Designing a minibinder against SlyX

The surface covered by the binder was a long helical stretch of protein SlyX from Desulfovibrionaceae. Leucine, isoleucine, valine and methionine side chains ran along it, with glutamines clustered near the middle and charged residues toward the ends. All structures and outcomes here were computed rather than measured, so every effect on binding is a prediction.

Target sequence: MDDRIERLESLVALQDRTMEKLSDQIFDQQKQIEDLRRLVERLAKKVRALDEEIESSGPADVPPPHYNG

Starting binder sequence: SKKIEEKLLELLDKHQARPNEIADEARAKQAKIMEEAVKEGKDEEEVEEALEAVVTELQKKFQENMQEFLKKALEVLAQ

In silico complex, binder last:
């Protein structure tokens, strides 16, 4: 009886510690993904700004040379 | 540049969904370990080792998810 109760208490302690470790890891991963999302959004804004600057600067682009010939 | 942005956002969506799948899998493994421990009378050292493996595997899968995203994102940027 006492041995069974002690065993259950030990299993609950292991479960609680494991759940805490899993929760910490999940939280950290969610923060890292959110940071990456913000980075991608900033890069997308910079790419769009560069595209608008190129279009508004006029025909300064040089087409690639043709290869016939 | 629109094609690159679309590919990066598509990659992000895929790798942003993956952690929830990893977490659900780990929680299911933890629950099954506890259920079997109670039913089968496994010793505490065996249970502790199994639970630690779940945490380690989740950590490894999170790292793999981030590494895979970075690798593929660099490939997209190199186009």
């Amino acid at each position: 009886m006492d041995d069974r109760i002690e065993r259950l208490e030990s299993l609950v302690a292991l479960q609680d510690r494991t759940m805490e470790k899993l929760s910490d890891q999940i939280f950290d991963q969610q923060k890292q993904i959110e940071d990456l999302r913000r980075l991608v959004e900033r890069l997308a804004k910079k790419v769009r700004a560069l595209d608008e600057e190129i279009e508004s600067s006029g025909p300064a682009d040089v087409p690639p040379p043709h290869y016939n010939g | 540049s629109k094609k690159i942005e679309e590919k990066l956002l598509e990659l992000l969506d895929k790798h942003q969904a993956r952690p929830n799948e990893i977490a659900d899998e780990a929680r299911a493994k933890q629950a099954k370990i506890m259920e079997e421990a109670v039913k089968e009378g496994k010793d505490e050292e065996e249970v502790e080792e199994a639970l630690e493996a779940v945490v380690t595997e989740l950590q490894k899968k999170f790292q793999e998810n981030m590494q895979e995203f970075l690798k593929k994102a660099l490939e997209v940027l190199a186009q």

The 79-residue binder laid two helices, joined by a loop, along this surface. A script made each candidate by introducing substitutions into the incumbent, the best design so far. Substitutions always refer to the binder, and target residues are identified as such.

The first candidate, p.Gln16Asn/p.Glu48Asp, was predicted to be neutral. Each substitution shortened a side chain by one carbon. In the first helix, Asn16 still lay against target Ile33 but lost the hydrogen bond that glutamine had made to target Arg37. In the second, Asp48 retained contact with target Leu14. The bond to the arginine therefore appeared dispensable, and the starting design remained the incumbent.

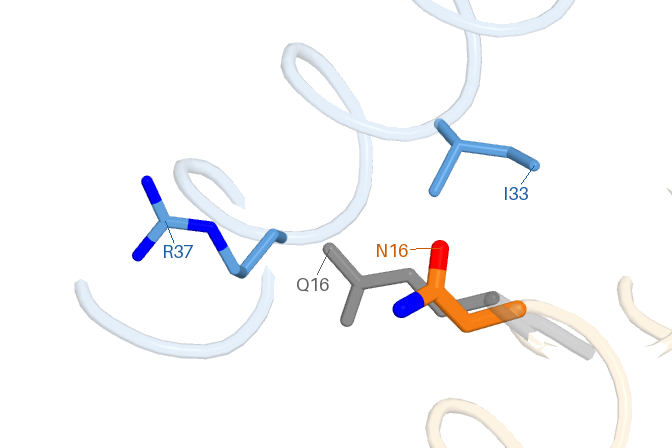
The p.Gln16Asn site near target Ile33 and Arg37, with the old side chain gray, the new one orange and target residues blue. Each close-up shows one of several predicted models, with close polar atoms joined by dashes; the discussion ignores those that don't recur across predictions.

With p.Glu5Arg/p.Leu12Glu/p.Pro19Trp/p.Gln59Met, predicted affinity decreased sharply. The complex could not be modeled reliably, so only the old contacts offered clues. Glu5 had formed a salt bridge with target Arg48, which an arginine might repel. Leu12 had covered target Arg37 and Val40, Pro19 had sat against target Gln29 and Ile33, and Gln59 had met target Gln25. A charge beside the valine or a bulky ring at position 19 could also have been costly.

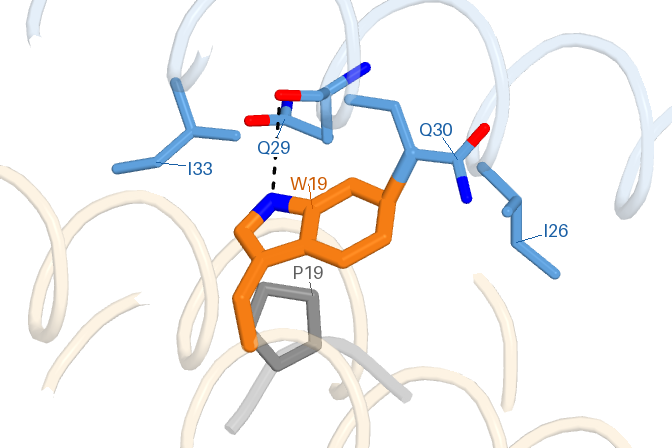
The p.Pro19Trp site with target Ile26, Gln29, Gln30 and Ile33.

Candidate p.Gly41Gln/p.Leu51Ile scored below the incumbent. In the loop, Gln41 gained a backbone hydrogen bond with target Arg7. In the second helix, Leu51 had spanned target Leu14 and Thr18, whereas isoleucine reached only the threonine. Contacts elsewhere with target Leu22, Ile33 and Val40 also disappeared, suggesting that a general loosening outweighed the new bond.

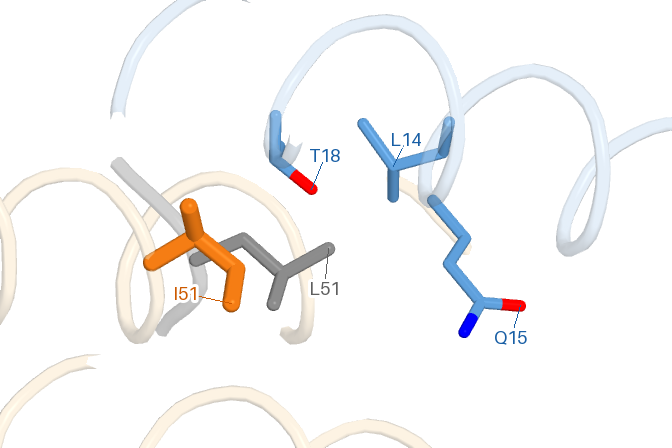
The p.Leu51Ile substitution beside target Leu14, Gln15 and Thr18.

The pair p.His15Ser/p.Phe62Asn was predicted to be harmful. Position 15 only grazed target Ile33 with either side chain. Phe62, in the second helix, had rested on target Gln25, Ile26 and Gln29, and the small, polar asparagine kept only the last of these. Lost hydrophobic coverage was a plausible cause, although the substitutions were not tested separately.

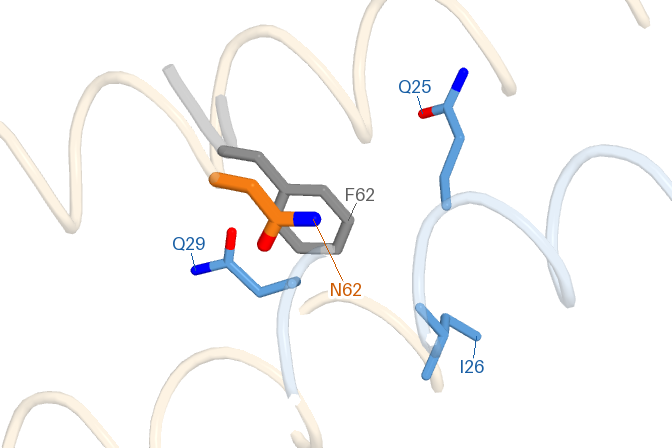
The p.Phe62Asn site with target Gln25, Ile26 and Gln29.

Predicted affinity hardly changed with p.Arg27Leu/p.Gln30Ala/p.Val38Ala/p.Lys42Phe. Along the first helix, Leu27 picked up target Met19 as the shortened residue 30 let go of it, so one change may have offset the other. Ala38 remained marginal to the interface. Binder positions 37 and 42 lost their backbone hydrogen bonds with target Arg7, with no evident net cost.

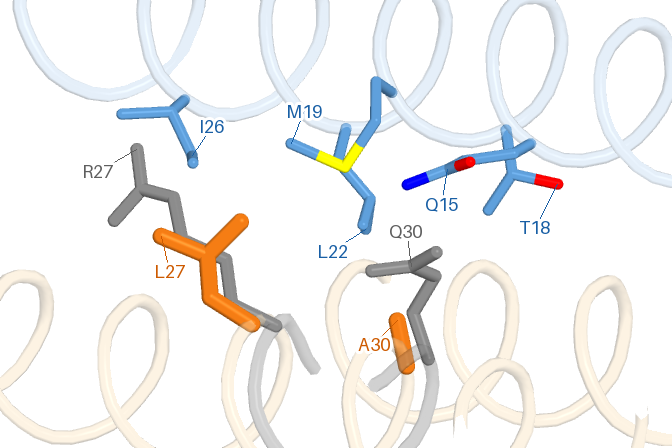
The p.Gln30Ala and p.Arg27Leu sites along target Gln15, Thr18, Met19, Leu22 and Ile26.

Candidate p.Val55Ala/p.Phe62Leu scored about level with the incumbent. Alanine gave up the packing of Val55 against target Lys21 and Leu22. Leu62, however, preserved the phenylalanine's contacts with target Gln25, Ile26 and Gln29, and added a backbone hydrogen bond with the last. Set beside the asparagine result, this suggested that a sizable hydrophobic group could serve at position 62 without being aromatic.

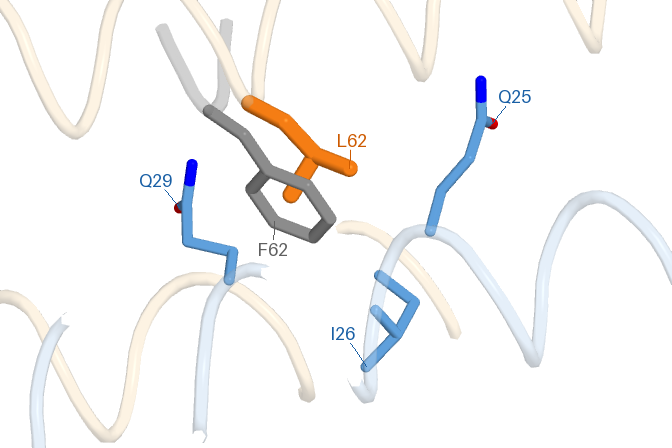
The p.Phe62Leu substitution beside target Gln25, Ile26 and Gln29.

The combination p.Arg27Lys/p.Leu58Arg was predicted to be deleterious. Lys27, like the arginine before it, made little contact. Leu58 had packed from the second helix against target Leu22 and Gln25, and Arg58 hydrogen-bonded to the former's backbone and to the latter. Placing a long, charged group beside a leucine may have cost more than those bonds returned. Binder Ser1 also lost its hydrogen bond to target Asp51.

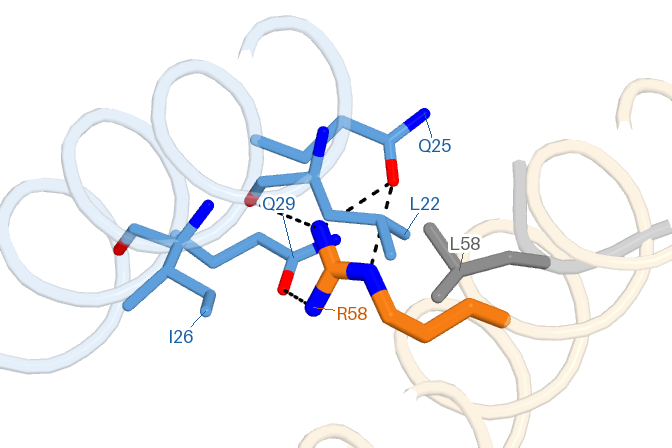
The p.Leu58Arg site with target Leu22, Gln25, Ile26 and Gln29.

Introducing p.Asp13Asn/p.Gln16Arg was predicted to be harmless. Target Arg37 lost both its salt bridge with binder Asp13 and its hydrogen bond with binder Gln16, while Arg16 stayed against target Ile33. Exposed polar pairs compete with water and often contribute little, which could explain this tolerance.

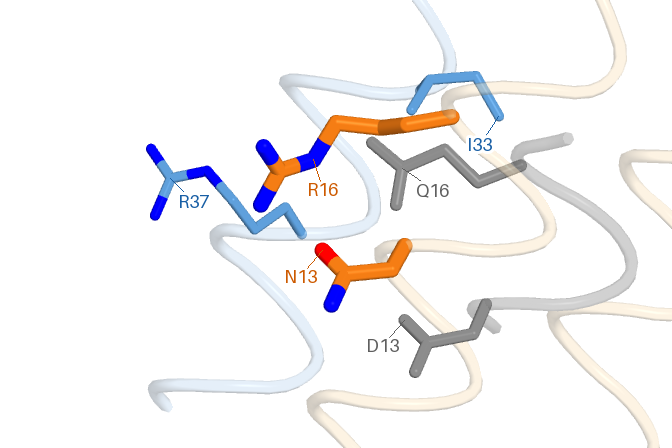
The p.Gln16Arg and p.Asp13Asn sites near target Ile33 and Arg37.

For p.Met34Phe/p.Leu51Met, predicted affinity stayed about the same. Late in the first helix, Phe34 kept the methionine's contacts with target Leu11 and Gln15 and added target Val12. Met51 held on to target Leu14 and Thr18 and also reached target Gln15. The patch accommodated both hydrophobic replacements, but the extra contact did not displace the starting design.

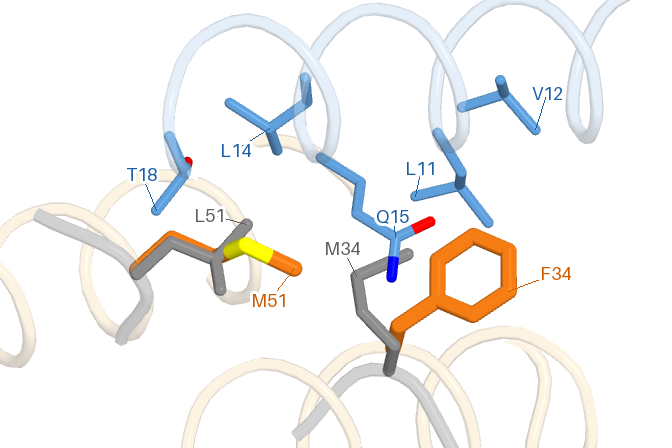
The p.Met34Phe and p.Leu51Met sites with target Leu11, Val12, Leu14, Gln15 and Thr18.

Candidate p.Leu9Tyr/p.Gln59Ala scored above the incumbent and replaced it. Early in the first helix, Tyr9 rested on target Val40 as leucine had. In the second, Ala59 largely withdrew from target Gln25, and Met66 gained contact with target Gln32. The broader ring may have covered the valine better, but the contacts did not clearly explain the gain. Both substitutions were carried forward.

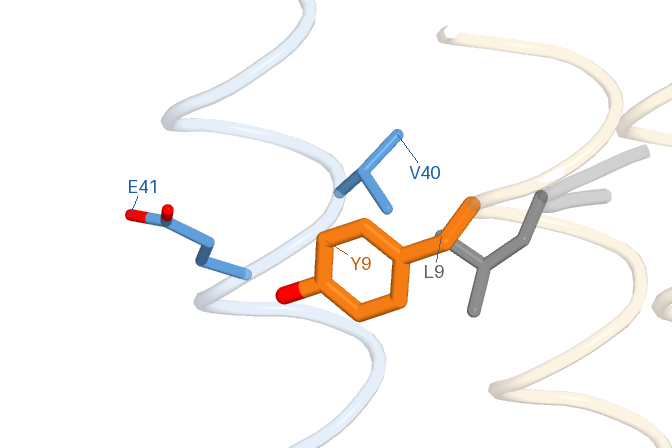
The p.Leu9Tyr substitution beside target Val40 and Glu41.

The pair p.Glu48Met/p.Leu58Trp was predicted to be strongly deleterious. Met48 still touched target Leu14 but lacked the salt bridge to target Arg17 that Glu48 made in this incumbent. Trp58 spread beyond target Leu22 and Gln25 to target Thr18 and Lys21, while binder Leu51 lost that threonine and backbone bonds with target Arg7 disappeared. Crowding by the indole, loss of the charge pair, or both could have been responsible.

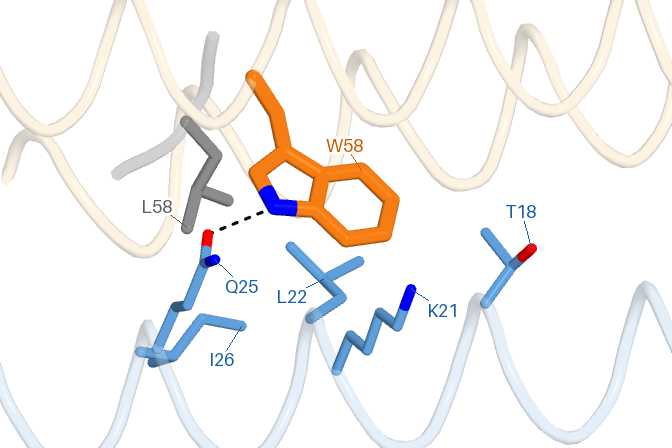
The p.Leu58Trp site with target Thr18, Lys21, Leu22, Gln25 and Ile26.

Predicted affinity decreased with p.His15Leu/p.Leu51Gln/p.Phe62Val/p.Asn65Leu. Leu15 gained packing against target Ile33 and Arg37, but Gln51 lost target Leu14, and Leu65 found no consistent partner. Val62 touched target Gln29 and Ile33 while abandoning target Gln25 and Ile26. Asparagine at position 62 had left the same gap, and the tolerated leucine had not, which pointed to this coverage as a likely factor.

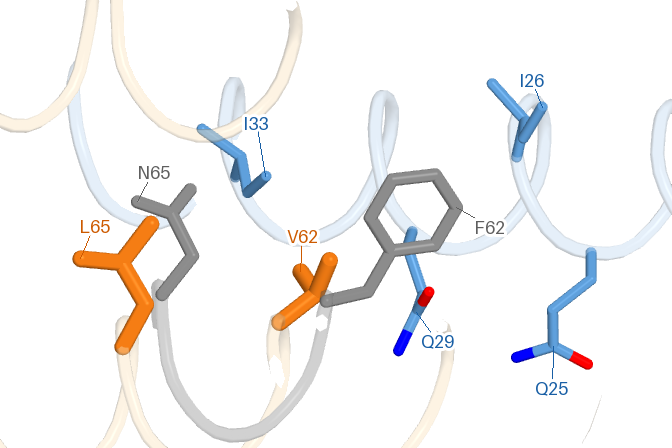
The p.Phe62Val and p.Asn65Leu sites near target Gln25, Ile26, Gln29 and Ile33.

The combination p.Arg27Leu/p.Ala37Gly was predicted to be beneficial and became the incumbent. Arg27 had only brushed target Ile26, whereas leucine settled against target Met19, a suitable nonpolar partner. Near the end of the first helix, Gly37 lost contact with target Leu11 but kept the backbone hydrogen bond with target Arg7. Leu27 offered the readier explanation, although its earlier appearance in a neutral candidate suggested that any benefit depended on the accompanying changes.

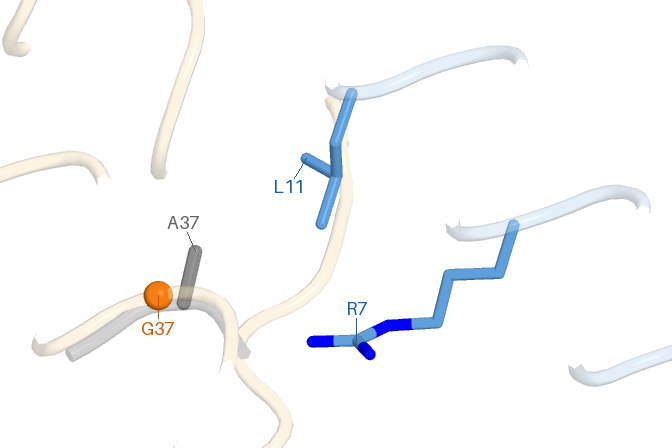
The p.Ala37Gly substitution beside target Arg7 and Leu11.

With p.His15Leu/p.Pro19His/p.Met34Phe/p.Met66Ile, predicted affinity increased, and all four substitutions were kept. His19 retained the proline's contacts with target Gln29 and Ile33, reached target Ile26 and hydrogen-bonded to target Gln30. Removing a proline may also have steadied the first helix. Leu15 engaged target Ile33, Phe34 added target Val12, and Ile66 traded target Leu36 for Gln29. Since Leu15 and Phe34 had appeared before without a net gain, His19 was a plausible contributor, though it was not tested alone.

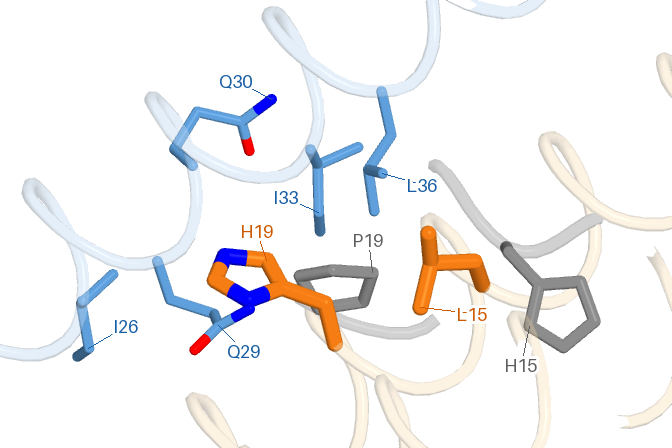
The p.Pro19His and p.His15Leu sites with target Ile26, Gln29, Gln30, Ile33 and Leu36.

Candidate p.Leu15His/p.His19Tyr/p.Leu27Arg/p.Phe34Met scored far below the incumbent. Three substitutions restored starting residues. His15 still touched target Ile33, but Arg27 lost target Met19 and Leu22, and Met34 lost target Val12. Tyr19, despite its size, gave up the histidine's contacts with target Ile26 and Gln30, including the hydrogen bond. The drop probably reflected losses accumulated along the first helix.

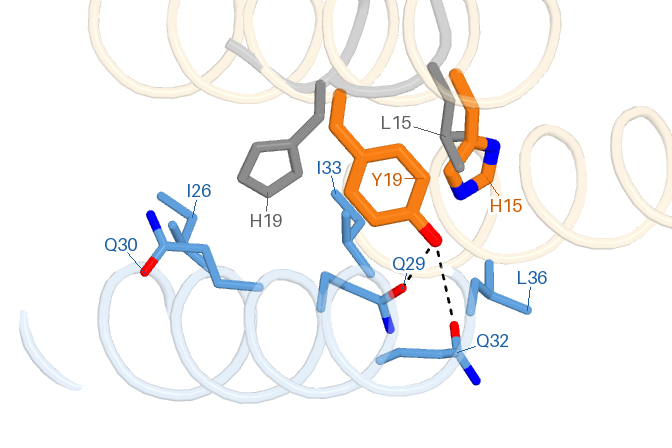
The p.His19Tyr and p.Leu15His sites with target Ile26, Gln29, Gln30, Gln32, Ile33 and Leu36.

The set p.Leu11Ala/p.Glu44Val/p.Leu51Gln/p.Leu58Gln was predicted to be neutral and was not adopted. Binder position 11 made no lasting contact in either form, and Val44 exchanged target Leu14 for target Leu11. Gln51 left target Leu14 but hydrogen-bonded to target Gln15 and Thr18. Gln58 stayed on target Leu22 and bonded to target Gln25 and Gln29. Uncharged polar pairing may have compensated for reduced hydrophobic packing.

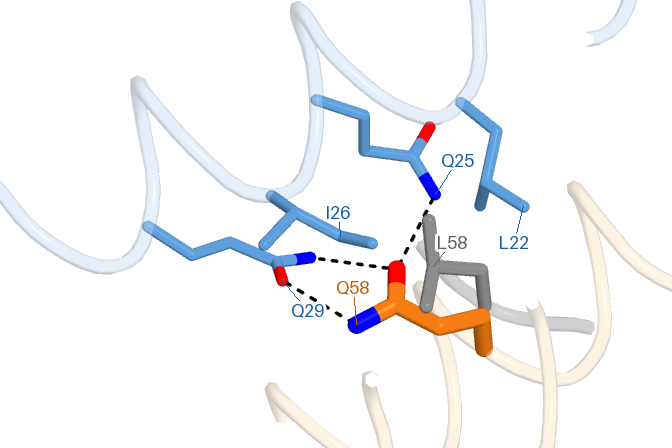
The p.Leu58Gln substitution beside target Leu22, Gln25, Ile26 and Gln29.

The best design overall carried p.Leu9Tyr/p.His15Leu/p.Pro19His/p.Arg27Leu/p.Met34Phe/p.Ala37Gly/p.Gln59Ala/p.Met66Ile. It scored far above the starting design, and its interface was modeled with confidence.

Final binder sequence: SKKIEEKLYELLDKLQARHNEIADEALAKQAKIFEEGVKEGKDEEEVEEALEAVVTELAKKFQENIQEFLKKALEVLAQ

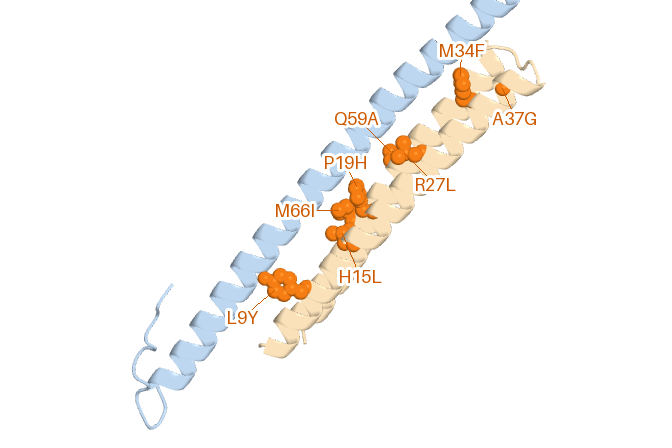
The whole final complex, with the target pale blue, the binder pale orange and side chains that differ from the start as orange spheres.

Taken together, the predictions favored extended hydrophobic coverage of SlyX, with uncharged polar groups near its glutamines. Because substitutions always came in groups, the preferences at individual positions remained inferences. On the first helix, the favored arrangement placed Tyr9 and Leu12 over target Val40, Leu15 on target Ile33, Leu27 across target Met19, Leu22 and Ile26, and Phe34 on target Leu11 and Val12. At position 19, it used a compact ring, histidine, that could both pack and hydrogen-bond to target Gln30.

On the second helix, the predictions favored phenylalanine or leucine at position 62, reaching target Ile26, and a medium-sized, uncharged leucine or glutamine at position 58, against target Leu22. Position 51 accepted leucine or methionine, with mixed results for glutamine. Polar bonds to target Arg37 appeared optional. The changes to avoid, judging from the lower-scoring candidates, were tryptophan or tyrosine at position 19, arginine or tryptophan at 58, small side chains at 62 and, less certainly, loss of the acidic residues at 5 and 48 or a charge at 12.